# Designing a minibinder against profilin

The target is profilin: MSWDSYISSLTQSEWVDDAVILGATPGQESIWASAPGGWLSGVTAAEVKAILNTDRGKLFCNGVTLAGKRCTVVRDALFVDGQFTMDVKMKTSEKEPDPFSLTIGKSISALIIAKGVKDAHGGKVNPPVFDMALYLRKMNM

The starting minibinder is: SRRRVRRLLLEAIPEAFEFLGGGRSDEEAREIIRFLEREKERVKHSDPSLYFFAKRLAARVKAAL

Computed backbone of the complex, before any changes:
């Protein structure tokens, strides 16, 4: 089983059109796999480090950035046992008018990020990410 | 044992992900569904989160057929 298969299982959802799985270990924040044609493969180590910041309140104030795209934090349970997900929404601009929903999930070793299609509610994007993070944690990954 | 059943169930999950990603036949998917539905009952009380995960995953594979 390749990491590409895990990506494909996320984008199989009618509500998800981009995904990335990457390392969450300090110094090893590399891309493990990403969806062809998406932009989540552009997520940087600096952005990963910011997402994993222990000061969670700062993320609500400042937002997070994914591949250079600014997002607001809608709900943060990334470090909450039994949840391990964080929901964000892309800020709109003239250049990027769609407020896409994204979910970030955390396993022991990885971050899983999925992007919703236009008009997908965050509640449609979260479940497959939640399930994948849960699975990886049960596999001690 | 319950540990062995739990491990077998977890090891079968990648096959479900592979089907959802387009890498498996419908026949293989039906086998995956039958396995998940049968074996999840054996962990229902010892690992309820795995039980519900397997249940959701089986439903997702069924919907993709």
């Amino acid at each position: 089983m390749s990491w590409d298969s895990y990506i494909s299982s996320l984008t199989q959802s009618e509500w998800v059109d981009d995904a990335v799985i990457l390392g969450a270990t300090p110094g090893q924040e590399s891309i493990w796999a990403s969806a062809p044609g998406g932009w989540l493969s552009g997520v940087t180590a600096a952005e990963v480090k910011a997402i994993l910041n222990t000061d969670r309140g700062k993320l609500f104030c400042n937002g997070v950035t994914l591949a250079g795209k600014r997002c607001t934090v809608v709900r943060d349970a990334l470090f909450v046992d039994g949840q391990f997900t964080m929901d964000v929404k892309m800020k709109t601009s003239e250049k990027e008018p769609d407020p896409f929903s994204l979910t970030i999930g955390k396993s022991i070793s990885a971050l899983i990020i999925a992007k919703g299609v236009k008009d997908a509610h965050g509640g449609k994007v979260n479940p497959p990410v939640f399930d994948m993070a849960l699975y990886l944690r049960k596999m001690n990954m | 044992s319950r540990r062995r059943v739990r491990r077998l169930l977890l090891e079968a999950i990648p096959e479900a992900f592979e089907f959802l990603g387009g890498g498996r036949s419908d026949e293989e998917a039906r086998e995956i569904i039958r396995f998940l539905e049968r074996e999840k009952e054996r962990v229902k009380h010892s690992d309820p989160s795995l039980y519900f995960f397997a249940k959701r995953l089986a439903a997702r594979v069924k919907a993709a057929l």

All structures and shifts in binding described here are computed predictions, untested by experiment.

## Around profilin's Lys138

How does the starting binder respond to p.Leu50Tyr, in its third helix?

Predicted affinity falls. The binder's Leu50 rests against profilin's Lys138, whereas the tyrosine version cannot be placed reliably on the target. A larger, more rigid side chain may fit poorly beside the lysine's hydrocarbon stem. The starting design remains the running best.

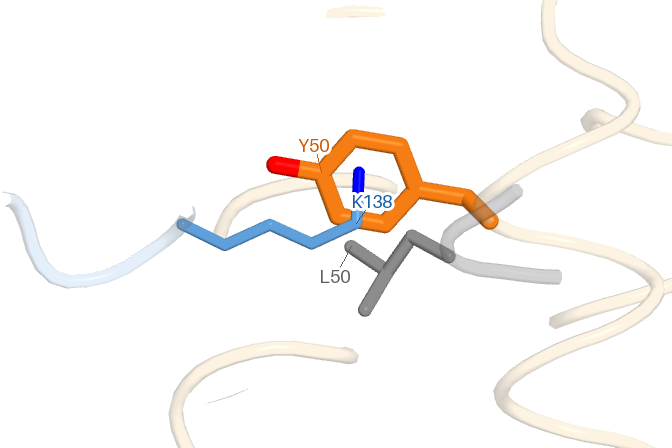
The change p.Leu50Tyr near profilin's Lys138, with the old side chain gray, the new one orange and target residues blue. Here and below, any dashes link polar atoms that lie close in one sampled model; the description keeps to bonds found in a majority of the models.

What happens when p.Glu18Ile in helix 1 is paired with p.Asp47Met in a loop?

The calculation disfavors the pair and yields no dependable complex. Originally, the binder's Glu18 touches profilin's Met1, and its Asp47 forms a salt bridge with profilin's Lys138. Losing that bridge is a plausible cost, but either change could be responsible.

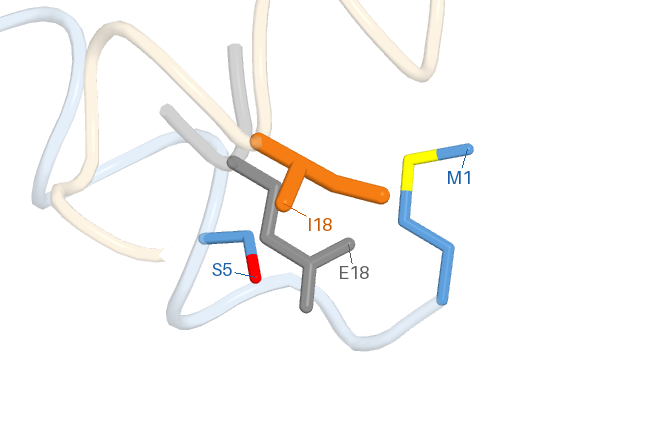
The change p.Glu18Ile beside profilin's Met1 and Ser5.

What does p.Asp47Arg do on its own?

This design is expected to be a weaker binder. Its placement is uncertain, but arginine puts a positive charge where aspartate pairs with profilin's Lys138, probably turning attraction into repulsion.

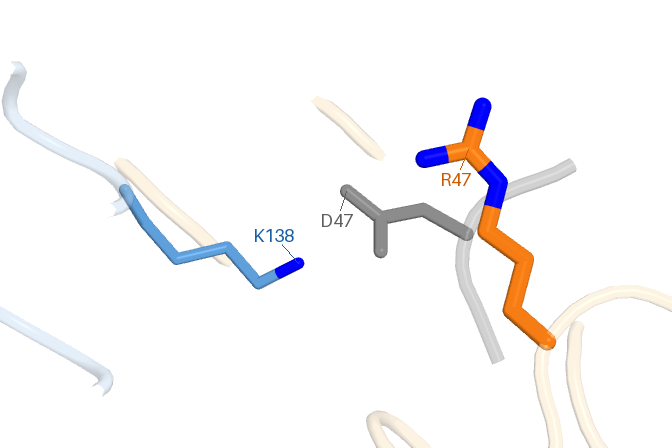
The change p.Asp47Arg next to profilin's Lys138.

How do p.Leu10Met and p.Glu15Phe, both in helix 1, fare together?

Predicted affinity is about level, and neither is kept. Like leucine, the binder's Met10 lies against profilin's Tyr135, Lys138 and Met139, though a backbone hydrogen bond to Tyr135 disappears. Binder position 15 only grazes profilin's Met1 with either residue. Methionine seems able to fill leucine's hydrophobic role, unless the two changes offset each other.

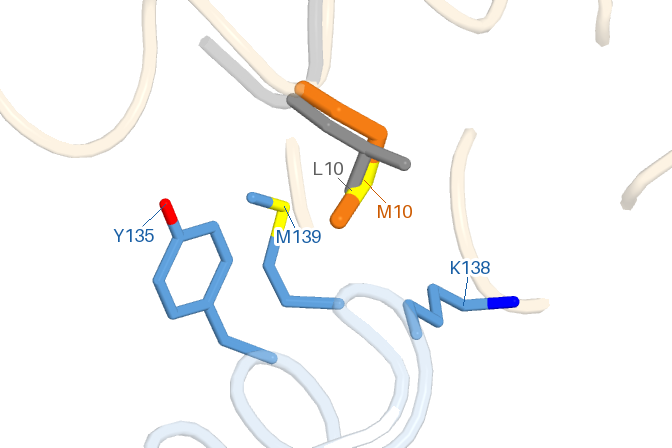
The change p.Leu10Met among profilin's Tyr135, Lys138 and Met139.

## On either side of profilin's Tyr135

What follows from p.Phe53Lys in helix 3?

Predicted affinity falls. The binder's Phe53 covers profilin's Asp131, Leu134 and Tyr135, and the lysine design has no trustworthy bound structure. Lysine could in principle pair with the aspartate, but confining its charge beside the two hydrophobic residues may cost more than the pairing returns.

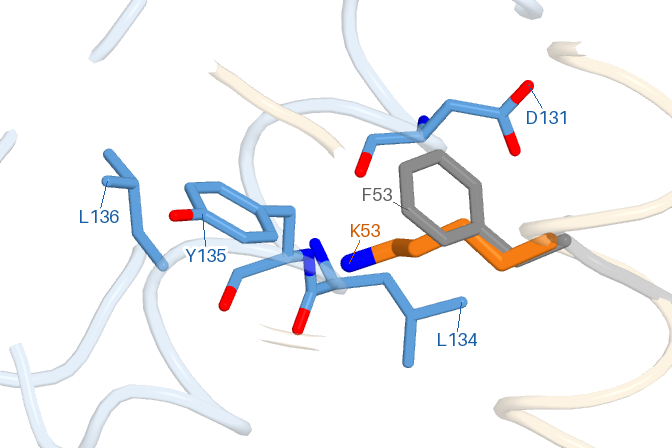
The p.Phe53Lys variant laid onto the earlier design's pose, with profilin's Asp131, Leu134 and Tyr135.

How does the calculation treat p.Phe17Met with p.Glu18Gln, in helix 1?

It disfavors them. The binder's Phe17 nestles among profilin's Tyr6, Ser9, Met132 and Tyr135, spanning two target helices, while its Glu18 meets profilin's Met1. The new contacts cannot be established, and this design alone cannot separate the two effects.

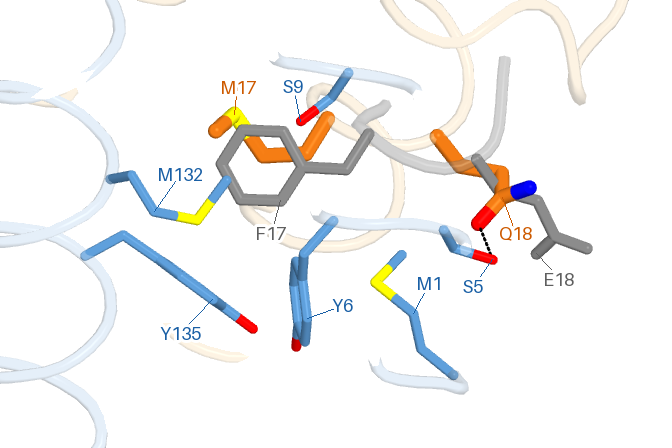
The changes p.Phe17Met and p.Glu18Gln with profilin's Met1, Tyr6, Ser9, Met132 and Tyr135.

And p.Phe17Met by itself?

Predicted affinity again falls, so this change is enough to do harm. No reliable complex emerges. Methionine is hydrophobic, but its flexible chain probably cannot replace a flat ring beside profilin's Tyr6 and Tyr135.

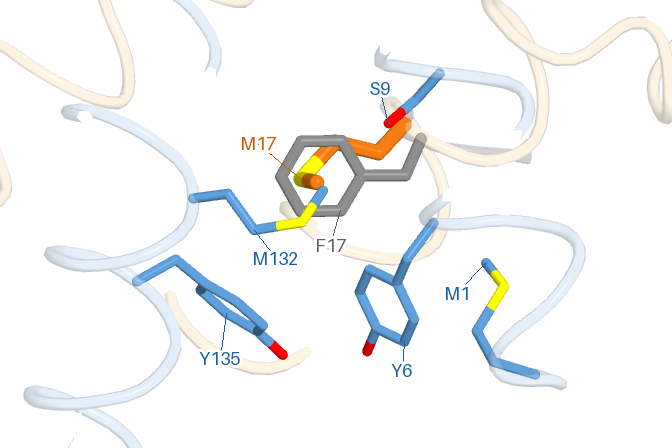
The p.Phe17Met variant overlaid on the earlier pose, with profilin's Tyr6, Met132 and Tyr135.

What about p.Phe17Thr at the same position?

It is expected to be a weaker binder, and the starting design stays the running best. The bound arrangement is unresolved, but a short, polar threonine would likely leave much of the ring's space empty.

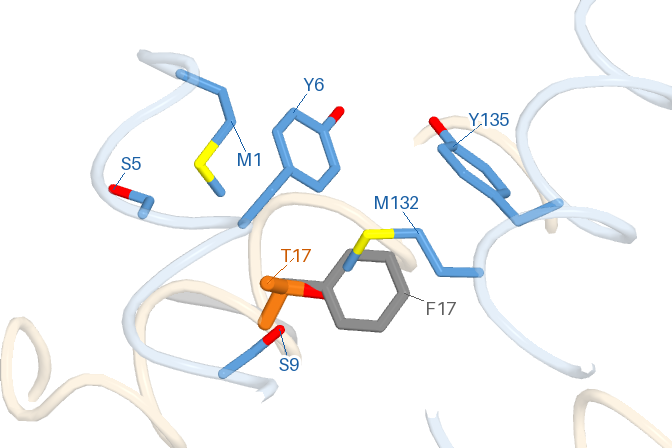
The p.Phe17Thr variant overlaid on the earlier pose, with profilin's Tyr6, Ser9, Met132 and Tyr135.

## Near profilin's Met1 and Asp131

What is the effect of p.Glu15Asn in helix 1?

Predicted affinity rises sharply, and this design becomes the running best. Both glutamate and asparagine merely brush profilin's Met1, so the contacts do not explain the gain. The binder's Asn15 is carried forward.

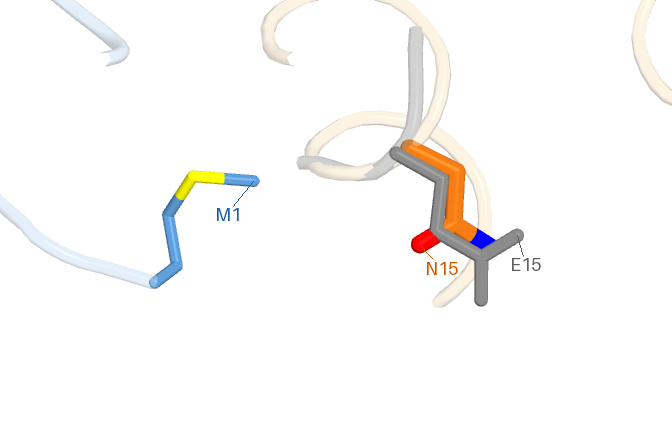
The change p.Glu15Asn near profilin's Met1.

How does this running best respond to p.Asn15His together with p.Phe53Tyr?

The pair is strongly disfavored by the calculation, with no convincing placement on the target. Beforehand, the binder's Asn15 skims profilin's Met1, and its Phe53 lies on profilin's Asp131, Leu134 and Tyr135. The cost could come from giving up asparagine, from accommodating tyrosine's extra hydroxyl, or from both.

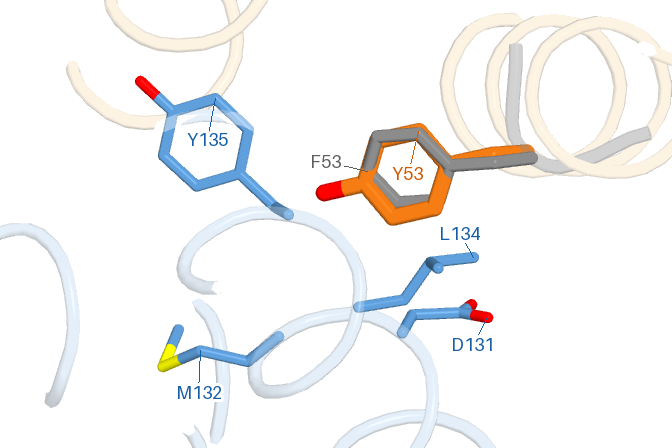
The change p.Phe53Tyr beside profilin's Asp131, Met132, Leu134 and Tyr135.

What does p.Pro14Leu do in helix 1?

Predicted affinity falls. Leucine keeps proline's contacts with profilin's Met1 and Tyr135 and also reaches its Tyr6. However, the binder's Phe17 trades that tyrosine for profilin's Asp131. The binder's Arg60 also turns to Asp131, forming a salt bridge and giving up hydrogen bonds to profilin's Ser9 backbone and Gln12. The added contact seems to come at the expense of more useful ones.

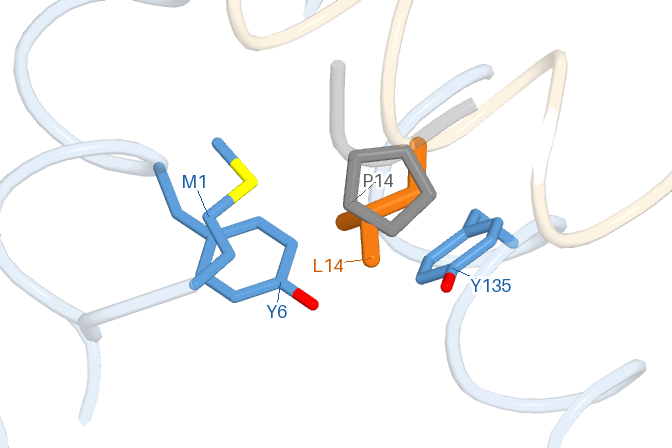
The change p.Pro14Leu with profilin's Met1, Tyr6 and Tyr135.

How does p.Arg56Glu, in helix 3, fare?

This design is expected to be a much weaker binder. The binder's Arg56 forms a salt bridge with profilin's Asp131. Glutamate's contacts are uncertain, but it cannot make that bridge and would probably repel the aspartate.

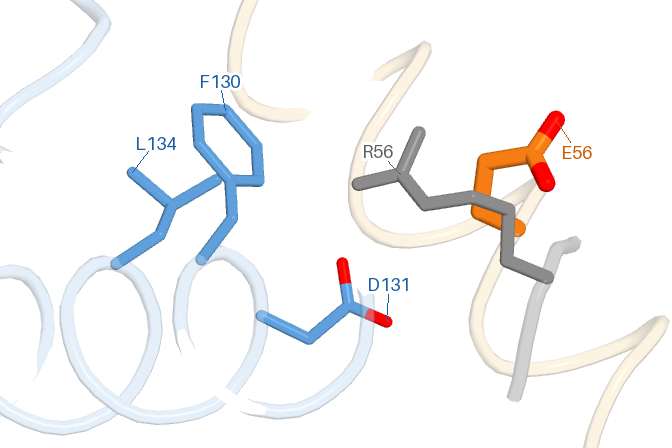
The change p.Arg56Glu beside profilin's Phe130, Asp131 and Leu134.

What happens with p.Pro14Trp?

Predicted affinity falls steeply, and the complex cannot be modelled with confidence. Where the binder's compact proline meets profilin's Met1 and Tyr135, tryptophan's double ring may be too bulky. The running best still carries only p.Glu15Asn.

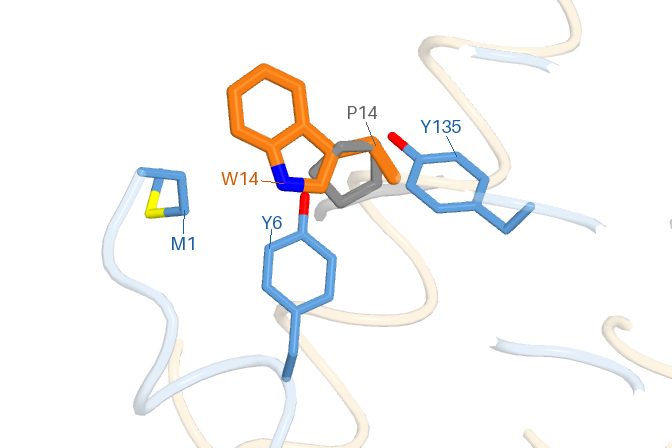
The change p.Pro14Trp with profilin's Met1, Tyr6 and Tyr135.

What comes of combining p.Ser49Leu and p.Phe53Ser in helix 3?

The calculation strongly favors the pair, and both join Asn15 in the running best. Binder position 49 exchanges a hydrogen bond to profilin's Lys138 for packing against Gly82, in a target loop. The binder's Ser53 hydrogen-bonds to profilin's Asp131, replacing the ring's contacts with Asp131, Leu134 and Tyr135.

Elsewhere, profilin's Met1 touches the binder's Phe17 instead of its Pro14, and the binder's Leu10 and Leu50 lose their packing against profilin's Tyr135 and Lys138, respectively. Leucine may suit the open surface at a glycine, and a small hydroxyl may suit the aspartate, but neither change can be credited alone.

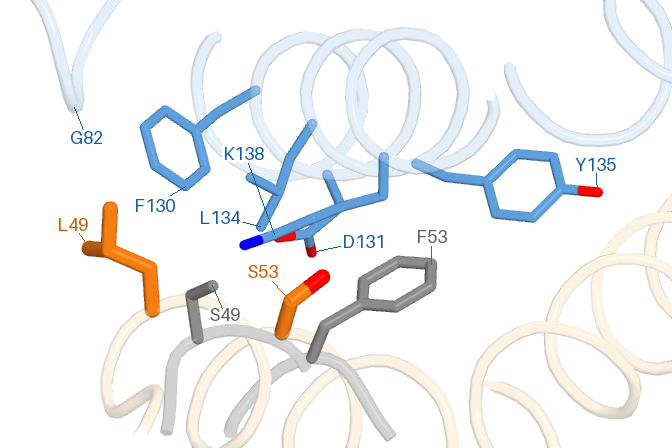
The changes p.Phe53Ser and p.Ser49Leu with profilin's Gly82, Asp131, Leu134, Tyr135 and Lys138.

On this background, what does p.Pro14His do?

Predicted affinity rises, and His14 enters the running best. Proline here touches only profilin's Tyr135, whereas histidine also reaches its Met1. The binder's Leu10 regains Tyr135, while its Phe17 loses profilin's Ser9. A modest polar ring may fill this space without drawing profilin's Tyr6 away from Phe17. Leucine and tryptophan are modelled on an earlier background, so the comparison is imperfect.

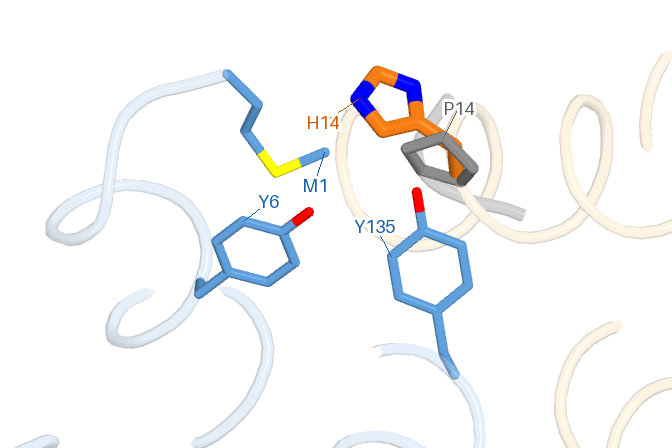
The change p.Pro14His with profilin's Met1, Tyr6 and Tyr135.

## Profilin's Gln12 and the binder's second helix

How do p.Leu20Gln in helix 1 and p.Asp26Arg in helix 2 fare together?

Predicted affinity falls sharply, and both are discarded. The binder's Gln20 keeps leucine's contacts with profilin's Ser9 and Gln12 and adds a backbone hydrogen bond with Gln12. Yet the binder's Arg60 loses its own bond to Gln12, and its Phe17 and Glu18 leave profilin's Met1. These losses may outweigh the new bond. Binder position 26 has no lasting target contact with either residue, though its charge reversal could still contribute.

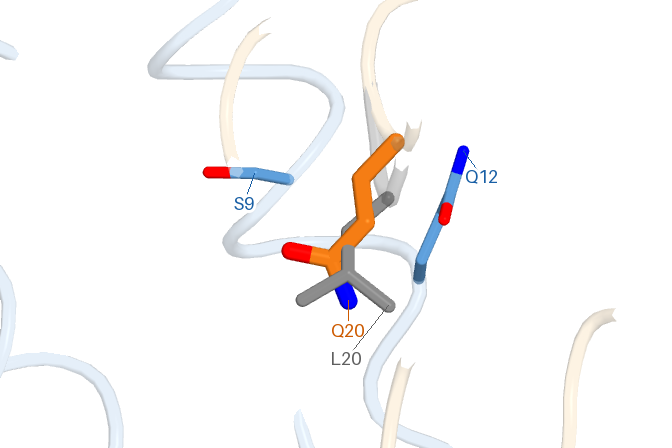
The change p.Leu20Gln beside profilin's Ser9 and Gln12.

What is the effect of p.His45Arg in helix 2?

Predicted affinity is essentially unchanged, so the running best stands. Neither residue holds a stable contact with profilin, which probably explains the indifference.

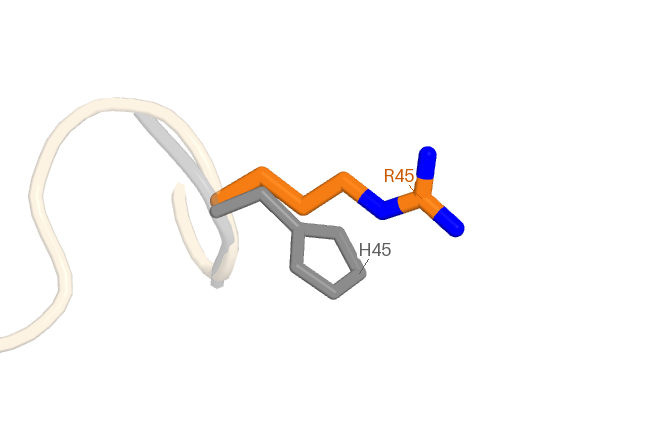
The change p.His45Arg, with no profilin residue close enough to draw.

## What profilin wants from a binder

The best design overall carries p.Pro14His, p.Glu15Asn, p.Ser49Leu and p.Phe53Ser. Its interface is modelled with confidence, and it is expected to be a much stronger binder than the starting design.

Its sequence is: SRRRVRRLLLEAIHNAFEFLGGGRSDEEAREIIRFLEREKERVKHSDPLLYFSAKRLAARVKAAL

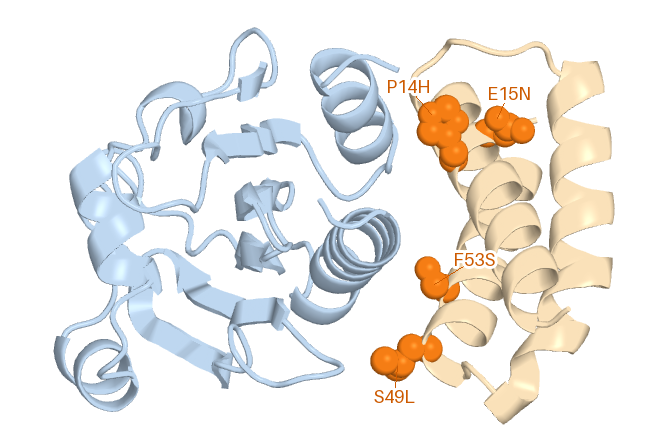
The whole final complex, with profilin pale blue, the binder pale orange and side chains that differ from the start as orange spheres.

The predictions favor a largely hydrophobic face on binder helix 1, with Leu10, Ile13, His14 and Phe17 gathered around profilin's Tyr135, and Leu20 against its Ser9 and Gln12. Binder position 17 prefers an aromatic ring to methionine or threonine. Position 14 does well with histidine, and position 15 with asparagine, although the latter has no evident contact explanation.

Around this core, they favor complementary polar partners: the binder's Asp47 for profilin's Lys138, its Arg56 for profilin's Asp131, and its Arg60 for profilin's Ser9 backbone and Gln12. The binder's hydrophobic Leu49 and small, hydrogen-bonding Ser53 are favored as a pair.

On the binder, the predictions argue against reversing the charge at 47 or 56, and against leucine or tryptophan at 14, tyrosine at 50 and lysine at 53. They also suggest judging each new contact by what it displaces, since two disfavored designs gain a local contact while Arg60 loses its hold on profilin's Gln12.